# Side-chain swaps in a minibinder against a ClbS/DfsB family protein

A loop-borne tryptophan is the most distinctive residue of this site on the target, a ClbS/DfsB family four-helix bundle protein from Actinomycetes. All structures and effects on binding described here come from computational prediction, not from experiment.

Target sequence: MKAMARPRTKAELLDAASAQYRKLEQLVASMGAPMQEATFSFTGDRKHVEPHWRRDRDLRDVLAHLHSWQRMLVDWVSANRAGSPRPFLPDGYHWRTTPALNQRIWAEYQDMSLERVSAMLAESHADVLALIEGFSDEELFTKAYFSWTGTTSLGSYCVSATSSHYDWALKKLRVHMAMA

Starting binder, 66 residues: MSEEELEDELYDEFFKELLEDASELEDEIREVYEEEGLDDEDLYSQLFEDPTELMEKIFQKWKKKR

Predicted starting complex, target first:
């Protein structure tokens, strides 16, 4: 079975976001508490050399990363709709220079428990779904419908912050479980 | 403007096209996969992660075509 195509309609986006979040919840629930709190061990597989494999040390870090990108999306949309235009990335960052941004994000959550971060992710997930529900299919998937999305659709940002990013988390966590 | 800063701005433009899943990038992606001997990679699940060597190679092909 081939991987599902990237959502291109409001209905597909909502379905994929909900389905992949549910899978993430189910995977985490299938872990025992020791596994949920365990430090990752990604040293046994040469395929896992990208910086994010070393950045994220445990499940809490993965969930915080997902949450933070969803918060960025919600805040960006809210600011632009309120007439306070701003780019998606914080000042001083480019997409090519995101390692520094992602490391800053990582550092922000080091004092938080897994339980607290899990609740924060559930909250931001719901906020993104509510955000999506508030736009029409045309608003979400017509390129450059909003000036502040540039040559991109708002829906594409939403896909990347939900179903696609959940897929990334699921793959990482499955590797963790396989190596336990 | 430094060369590095210009490259970062061009990469931002490239990234917006990749985020939109524009069909014009399918050829560049395919070429890099073939050149590197790669079978499978889900590029879209990694868009918010650190740039990869694969993404850099796709970017260079995109930039050359422009």
């Amino acid at each position: 079975m081939k991987a599902m195509a990237r959502p291109r309609t409001k209905a597909e986006l909502l379905d994929a976001a909900s389905a992949q979040y549910r899978k993430l919840e189910q995977l985490v629930a299938s872990m025992g508490a020791p596994m949920q709190e365990a430090t990752f061990s990604f040293t046994g597989d040469r395929k896992h050399v990208e910086p994010h494999w070393r950045r994220d040390r445990d499940l809490r870090d993965v969930l915080a990363h997902l949450h933070s990108w969803q918060r960025m999306l919600v805040d960006w949309v809210s600011a632009n709709r309120a007439g306070s235009p701003r780019p998606f990335l914080p000042d001083g960052y480019h997409w090519r220079t995101t390692p520094a941004l992602n490391q800053r994000i990582w550092a922000e959550y080091q004092d938080m428990s897994l339980e607290r971060v899990s609740a924060m992710l559930a909250e931001s997930h719901a906020d993104v779904l509510a955000l999506i529900e508030g736009f029409s299919d045309e608003e979400l998937f017509t390129k450059a419908y909003f000036s502040w999305t540039g040559t991109t659709s708002l829906g594409s940002y939403c896909v990347s912050a939900t179903s696609s990013h959940y897929d990334w988390a699921l793959k990482k966590l499955r590797v963790h479980m396989a190596m336990a | 403007m430094s060369e590095e800063e210009l490259e970062d701005e061009l990469y931002d433009e490239f990234f917006k096209e990749l985020l939109e899943d524009a069909s014009e990038l399918e050829d560049e992606i395919r070429e890099v996969y073939e050149e590197e001997g790669l079978d499978d990679e889900d590029l879209y699940s990694q868009l918010f992660e650190d740039p990869t060597e694969l993404m850099e190679k796709i970017f260079q092909k995109w930039k050359k075509k422009r």

That tryptophan, target Trp95, meets Tyr11, Asp12 and Phe15 of the binder's first helix. The loop after the binder's third helix sets Phe48 in a pocket formed by target Trp69, Trp95, Ser160, Ala161 and His165. Every swap is made in the binder, and each design is compared with the reference, the best design up to that point.

1. With tyrosine in place of Phe48, tryptophan in place of Glu49 and asparagine in place of Thr52, predicted affinity falls. The loop rearranges: Trp49 takes over the pocket, Tyr48 moves out to target Arg6, and Asn52 rests against target Glu50. The former glutamate's bonds to target Arg55, His65 and His165 disappear, though no single swap can be blamed.

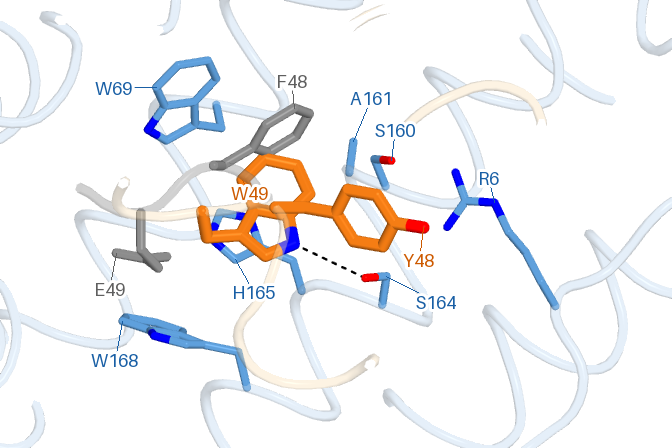
Tryptophan in place of Glu49 and tyrosine in place of Phe48, with old side chains gray, new ones orange, and target residues, including Arg6, Trp69 and His165, blue. Here and below, any dashes link polar atoms that lie close in one sampled model; a bond that most other predictions lack is treated as absent in the text.

2. Glutamine in place of Glu49 is predicted to stabilize the complex. The amide keeps the contacts with target His52, His65, His165 and Trp168 and trades the salt bridge to target Arg55 for a hydrogen bond, while its backbone bonds to target Thr98. This histidine-rich niche may favor a neutral polar group, which costs less to bury than a charge. The design becomes the reference.

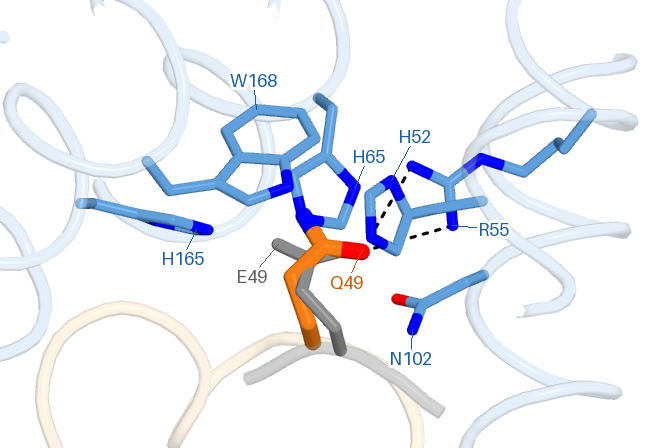
Glutamine in place of Glu49, among target His52, Arg55, His65, His165 and Trp168.

3. Arginine in place of Phe15 is predicted to diminish binding greatly. Both side chains reach from the first helix to target Trp95, but with arginine, binder Lys16 and Leu19 lose hold of target Thr152. A flexible, charged chain is probably a poor substitute for a nonpolar ring against this indole.

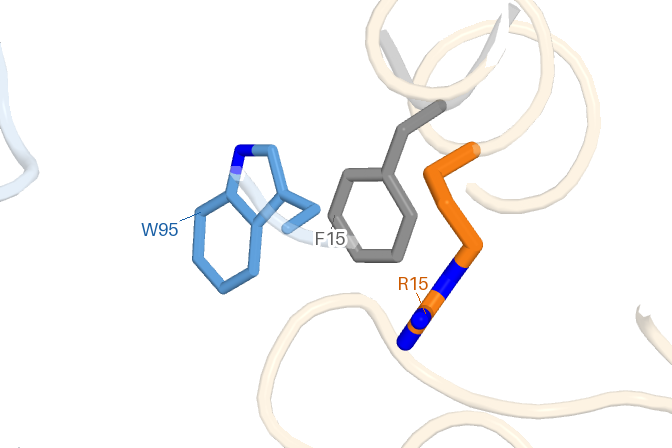
Arginine in place of Phe15, beside target Trp95.

4. With tryptophan in place of Asp21, the design is predicted to bind far worse. The aspartate, in the loop after the first helix, forms a salt bridge with target Arg8, whereas the indole lies against target Arg6. Added bulk apparently cannot repay the lost charge pair.

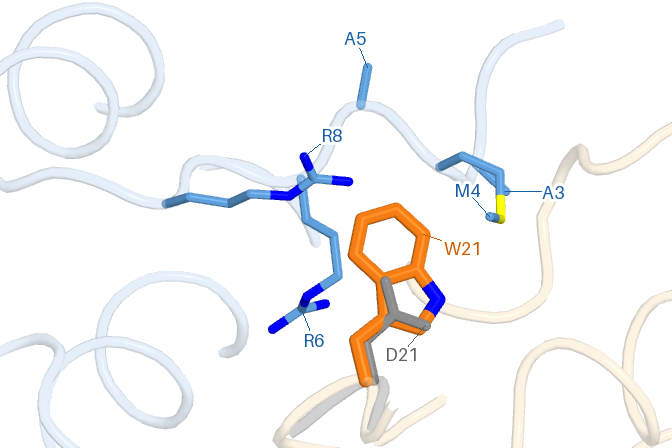
Tryptophan in place of Asp21, near target Arg6 and Arg8.

5. Methionine in place of Leu19 leaves predicted affinity about the same. From the first helix, both reach target Thr152, Ser156 and Tyr157, as might be expected of nonpolar chains of similar size. Leucine stays.

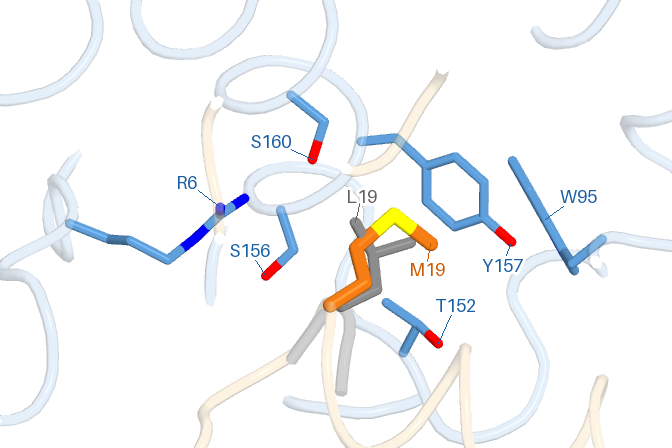
Methionine in place of Leu19, with target Thr152, Ser156 and Tyr157.

6. A design with asparagine in place of Asp12, tyrosine in place of Asp40 and histidine in place of Leu47 is far inferior by the score. Asn12 still bonds to the backbone of target Trp95 but lets go of target His94. In the third helix, Tyr40 finds no lasting partner, while His47 bonds to target Ser160, which leucine only grazes. Losing the target histidine may matter, but the swaps are not separated.

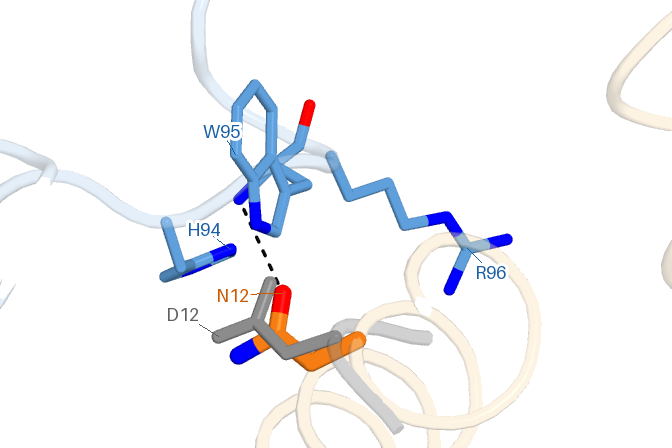
Asparagine in place of Asp12, beside target His94, Trp95 and Arg96.

7. Valine in place of Tyr44 is predicted to destabilize the complex. Either residue touches target Arg6 from the third helix, but nearby binder Gln46 and Gln49 each lose a hydrogen bond. The small, branched valine plausibly covers less of the arginine and suits a helix less well.

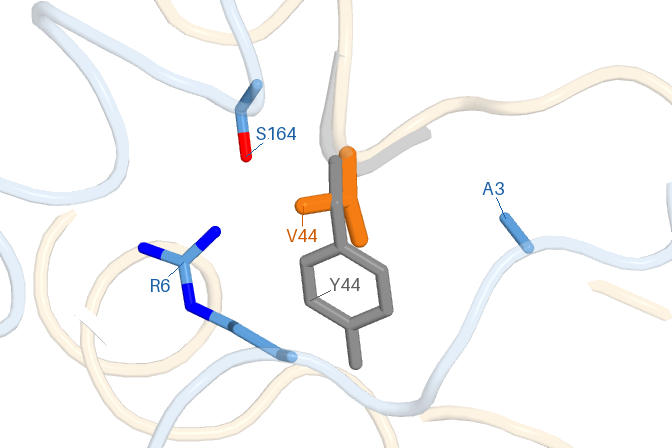
Valine in place of Tyr44, with target Ala3, Arg6 and Ser164.

8. Asparagine in place of Lys16 makes little difference to predicted binding. The lysine, in the first helix, bonds to target Thr152 through its backbone, while asparagine only brushes that region. Neither the bond nor the side chain seems essential, and the reference stands.

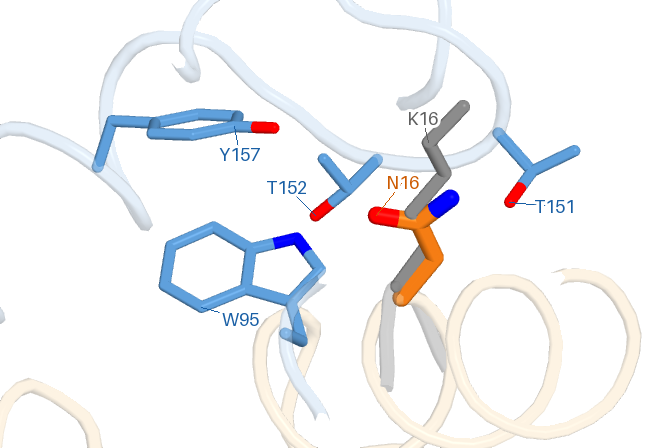
Asparagine in place of Lys16, near target Thr151, Thr152 and Tyr157.

9. With asparagine in place of Glu20, predicted affinity holds roughly steady. At the end of the first helix, hydrogen bonds to target Arg8, Ser153 and Ser156 give way to one with target Thr152, while contact with target Lys143 persists. Such bonds may be worth little where water can replace them. Glutamate is retained.

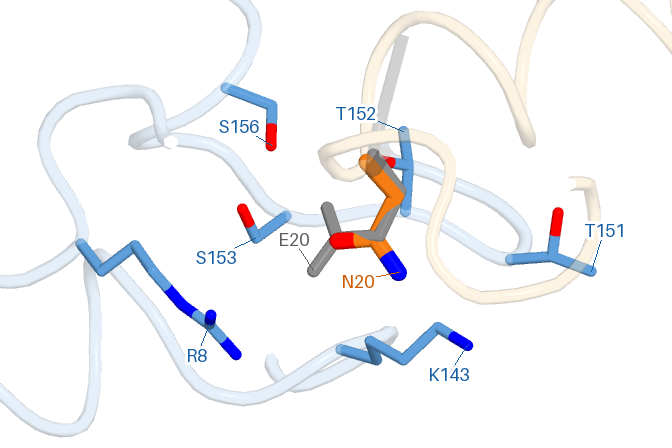
Asparagine in place of Glu20, among target Lys143, Thr152, Ser153 and Ser156.

10. Glutamine in place of Leu19 is about level with the reference by the score. It preserves the contacts with target Thr152, Ser156 and Tyr157, and adds hydrogen bonds to target Ser160 and, through its backbone, target Arg6. Together with the methionine result, this suggests that fit matters more here than polarity. The swap is not kept.

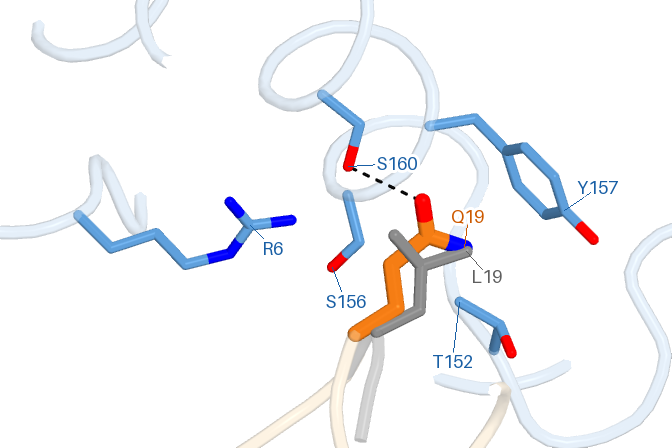
Glutamine in place of Leu19, with target Arg6, Tyr157 and Ser160.

11. With aspartate in place of Tyr11, threonine in place of Glu20 and glutamine in place of Pro51, predicted affinity falls steeply. The binder shifts on the target. Asp11 gives up the tyrosine's packing against target Trp95 and Arg96, Thr20 moves toward target Trp95 and Tyr157, and Gln51 leaves target Arg96 and Pro99 for Glu50. Removing two rings from beside the target's tryptophan loop may loosen the binder, although each swap's share is unknown.

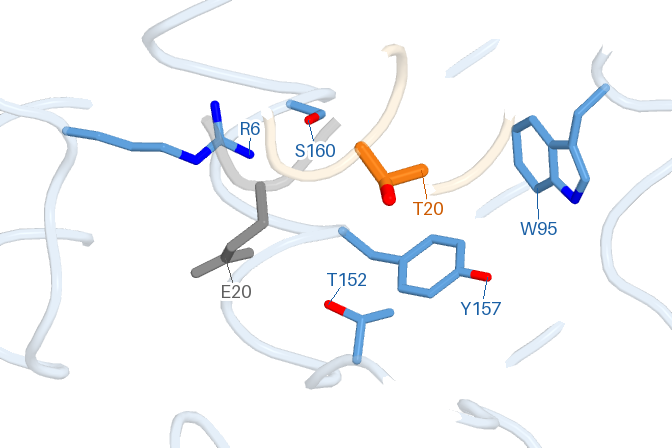
Threonine in place of Glu20, with the old binder laid onto the new pose, near target Arg6, Trp95 and Tyr157.

12. Asparagine in place of Asp8, alanine in place of Lys16 and phenylalanine in place of Gln49 together leave predicted binding essentially unchanged. Asn8 stays against target His94, and Ala16 loses the backbone bond to target Thr152. Phe49 leaves the polar niche for the pocket at target Trp69, while binder Phe48 meets target Arg6. The loop thus seems able to fill the pocket from either position. None of these swaps is carried forward.

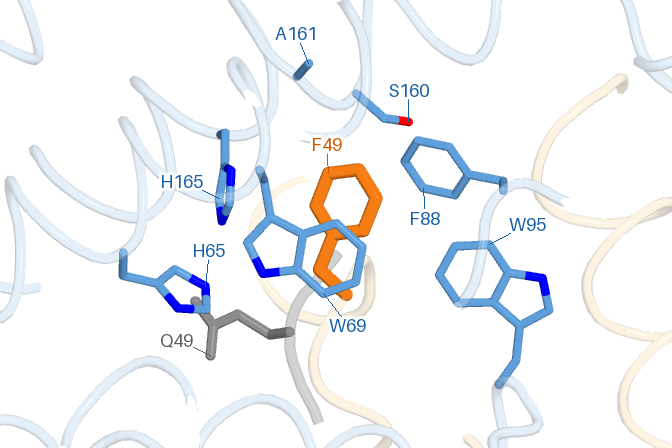
Phenylalanine in place of Gln49, among target Trp69, Phe88, Trp95 and His165.

13. Glutamate in place of Pro51 is predicted to diminish binding. The loop proline rests against target Arg96 and Pro99, whereas glutamate bonds to target His52 and lies close to target Glu50. Lost packing and repulsion between the two acids are likely costs.

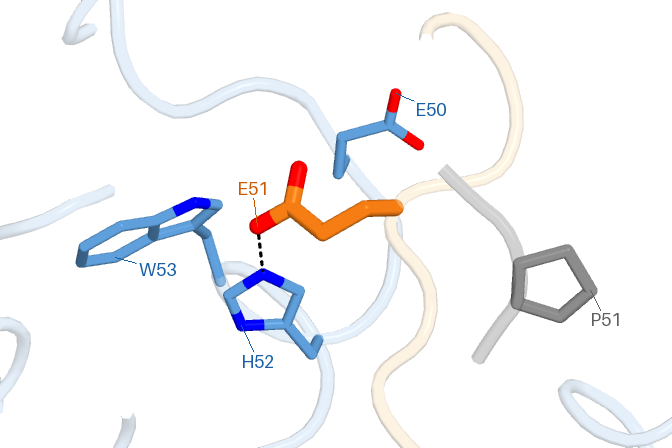
Glutamate in place of Pro51, with the old binder laid onto the new pose, beside target Glu50, His52 and Trp53.

14. A design carrying proline in place of Glu7, tryptophan in place of Glu41 and alanine in place of Asp42 is predicted to bind worse. In the third helix, Trp41 spreads across target Ala3, Arg6, Pro7, Ser164 and Asp167, where glutamate reaches only Lys2 and Ala3. However, Pro7 and Ala42 forfeit salt bridges to target Arg96 and Lys171, respectively. Those losses, and perhaps strain from proline in the first helix, may outweigh the added surface.

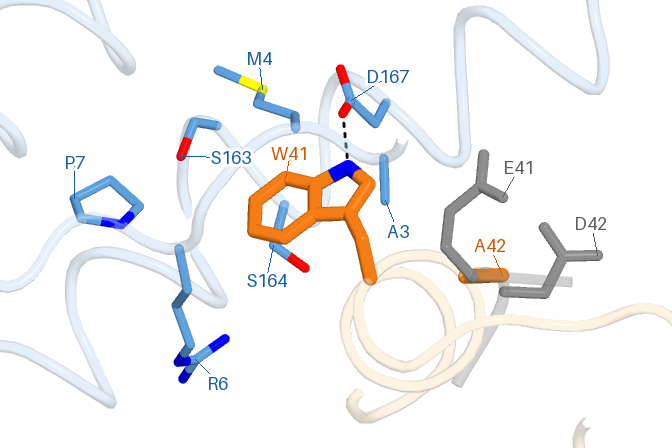
Tryptophan in place of Glu41 and alanine in place of Asp42, near target Arg6, Pro7 and Asp167.

15. Glutamate in place of Gln46 is inferior by the score. This third-helix position loses its hydrogen bond to target His52 and only skims the surface. Because the two side chains are almost identical in shape, the added charge or the missing amide donor is the probable cause.

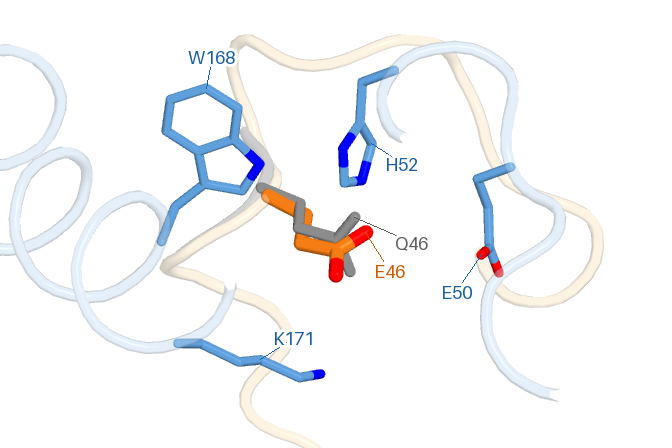
Glutamate in place of Gln46, with target Glu50, His52, Trp168 and Lys171.

16. Tryptophan in place of Ser45 is predicted to destabilize the complex severely. Like serine, it meets target Trp168 from the third helix, and it adds contacts with target Ser164 and Lys171. These gains do not explain the result. The indole may simply be too large for a spot where the two proteins approach closely.

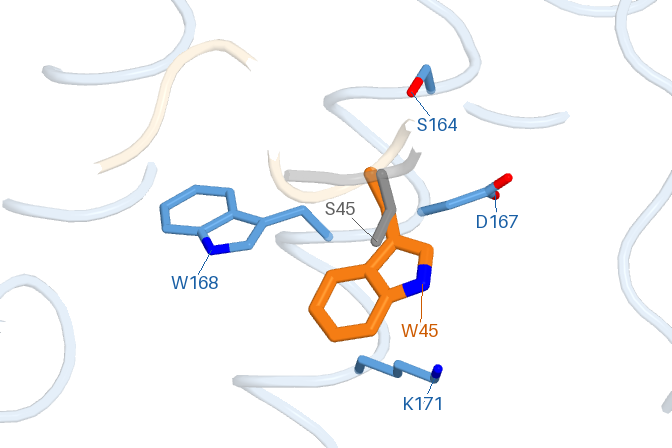
Tryptophan in place of Ser45, against target Ser164, Asp167, Trp168 and Lys171.

17. With proline in place of Asp40, predicted affinity rises. Aspartate scarcely reaches target Met1 and proline has no persistent partner, so direct contacts offer no explanation. Proline is often favorable at the start of a helix and may steady the third helix here. This design, which retains Gln49, becomes the reference.

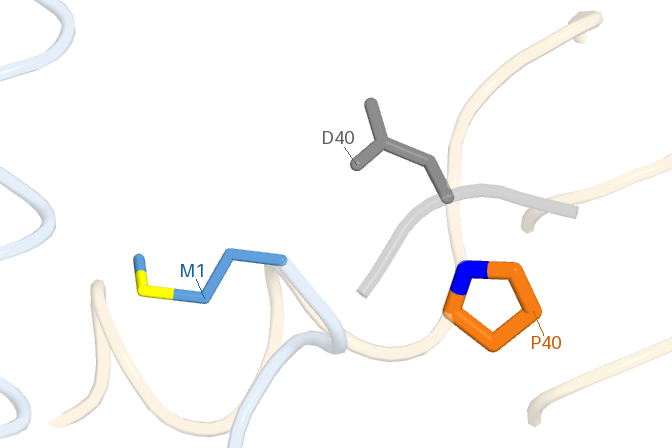
Proline in place of Asp40, with target Met1.

18. Glutamine in place of Leu38, phenylalanine in place of Leu43 and serine in place of Thr52 are together predicted to boost binding. Gln38 bonds from a loop to the backbone of target Lys47, where leucine has no lasting contact. In the loop after the third helix, Ser52 hydrogen-bonds to target Glu50, which threonine merely leans against. Phe43, like the leucine it replaces in that helix, stays clear of the target. The new bonds may help, but the credit cannot be divided, and all three swaps are kept.

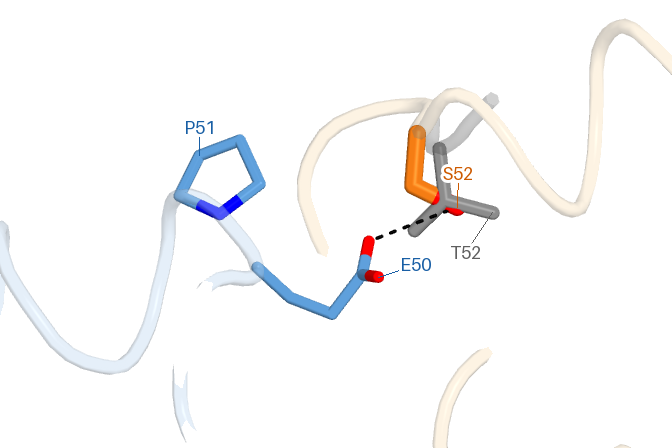
Serine in place of Thr52, beside target Glu50 and Pro51.

The best design overall is design 18, which differs from the start by Gln38, Pro40, Phe43, Gln49 and Ser52. It is predicted to bind far better than the starting binder, and its interface is modelled with confidence.

Final binder: MSEEELEDELYDEFFKELLEDASELEDEIREVYEEEGQDPEDFYSQLFQDPSELMEKIFQKWKKKR

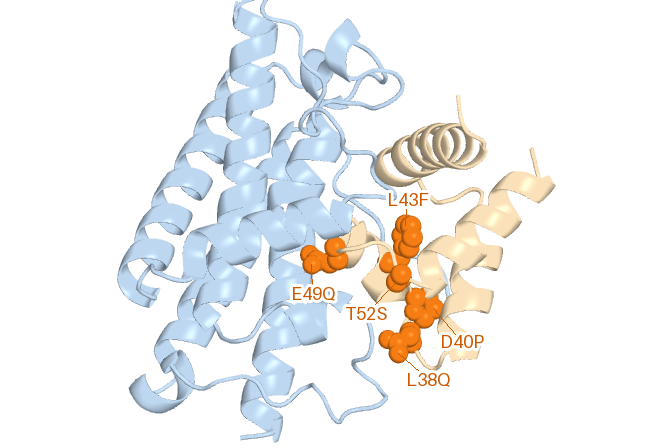
The whole final complex, with the target pale blue, the binder pale orange and the side chains that differ from the start as orange spheres.

The predictions favor a binder that holds this target in two places. Along the first helix, they favor aromatic rings at positions 11 and 15 against target Trp95, with Asp12 at target His94 and, just past the helix, an acid at 21 for target Arg8. Of these, only positions 15 and 21 are supported by single swaps. Around the third helix and its following loop, they favor a phenylalanine in the pocket at target Trp69, supplied by position 48, and neutral amides over acids at 46 and 49. They also favor a large ring at 44, a small side chain at 45, and proline at 40 and 51. Gln38, Phe43 and Ser52 are favored as a group, while positions 16, 19 and 20 tolerate the single swaps tried.

The predictions argue against arginine at 15, bulk at 45, an acid near target Glu50, and trading salt bridges for larger side chains, even when those side chains touch more of the target.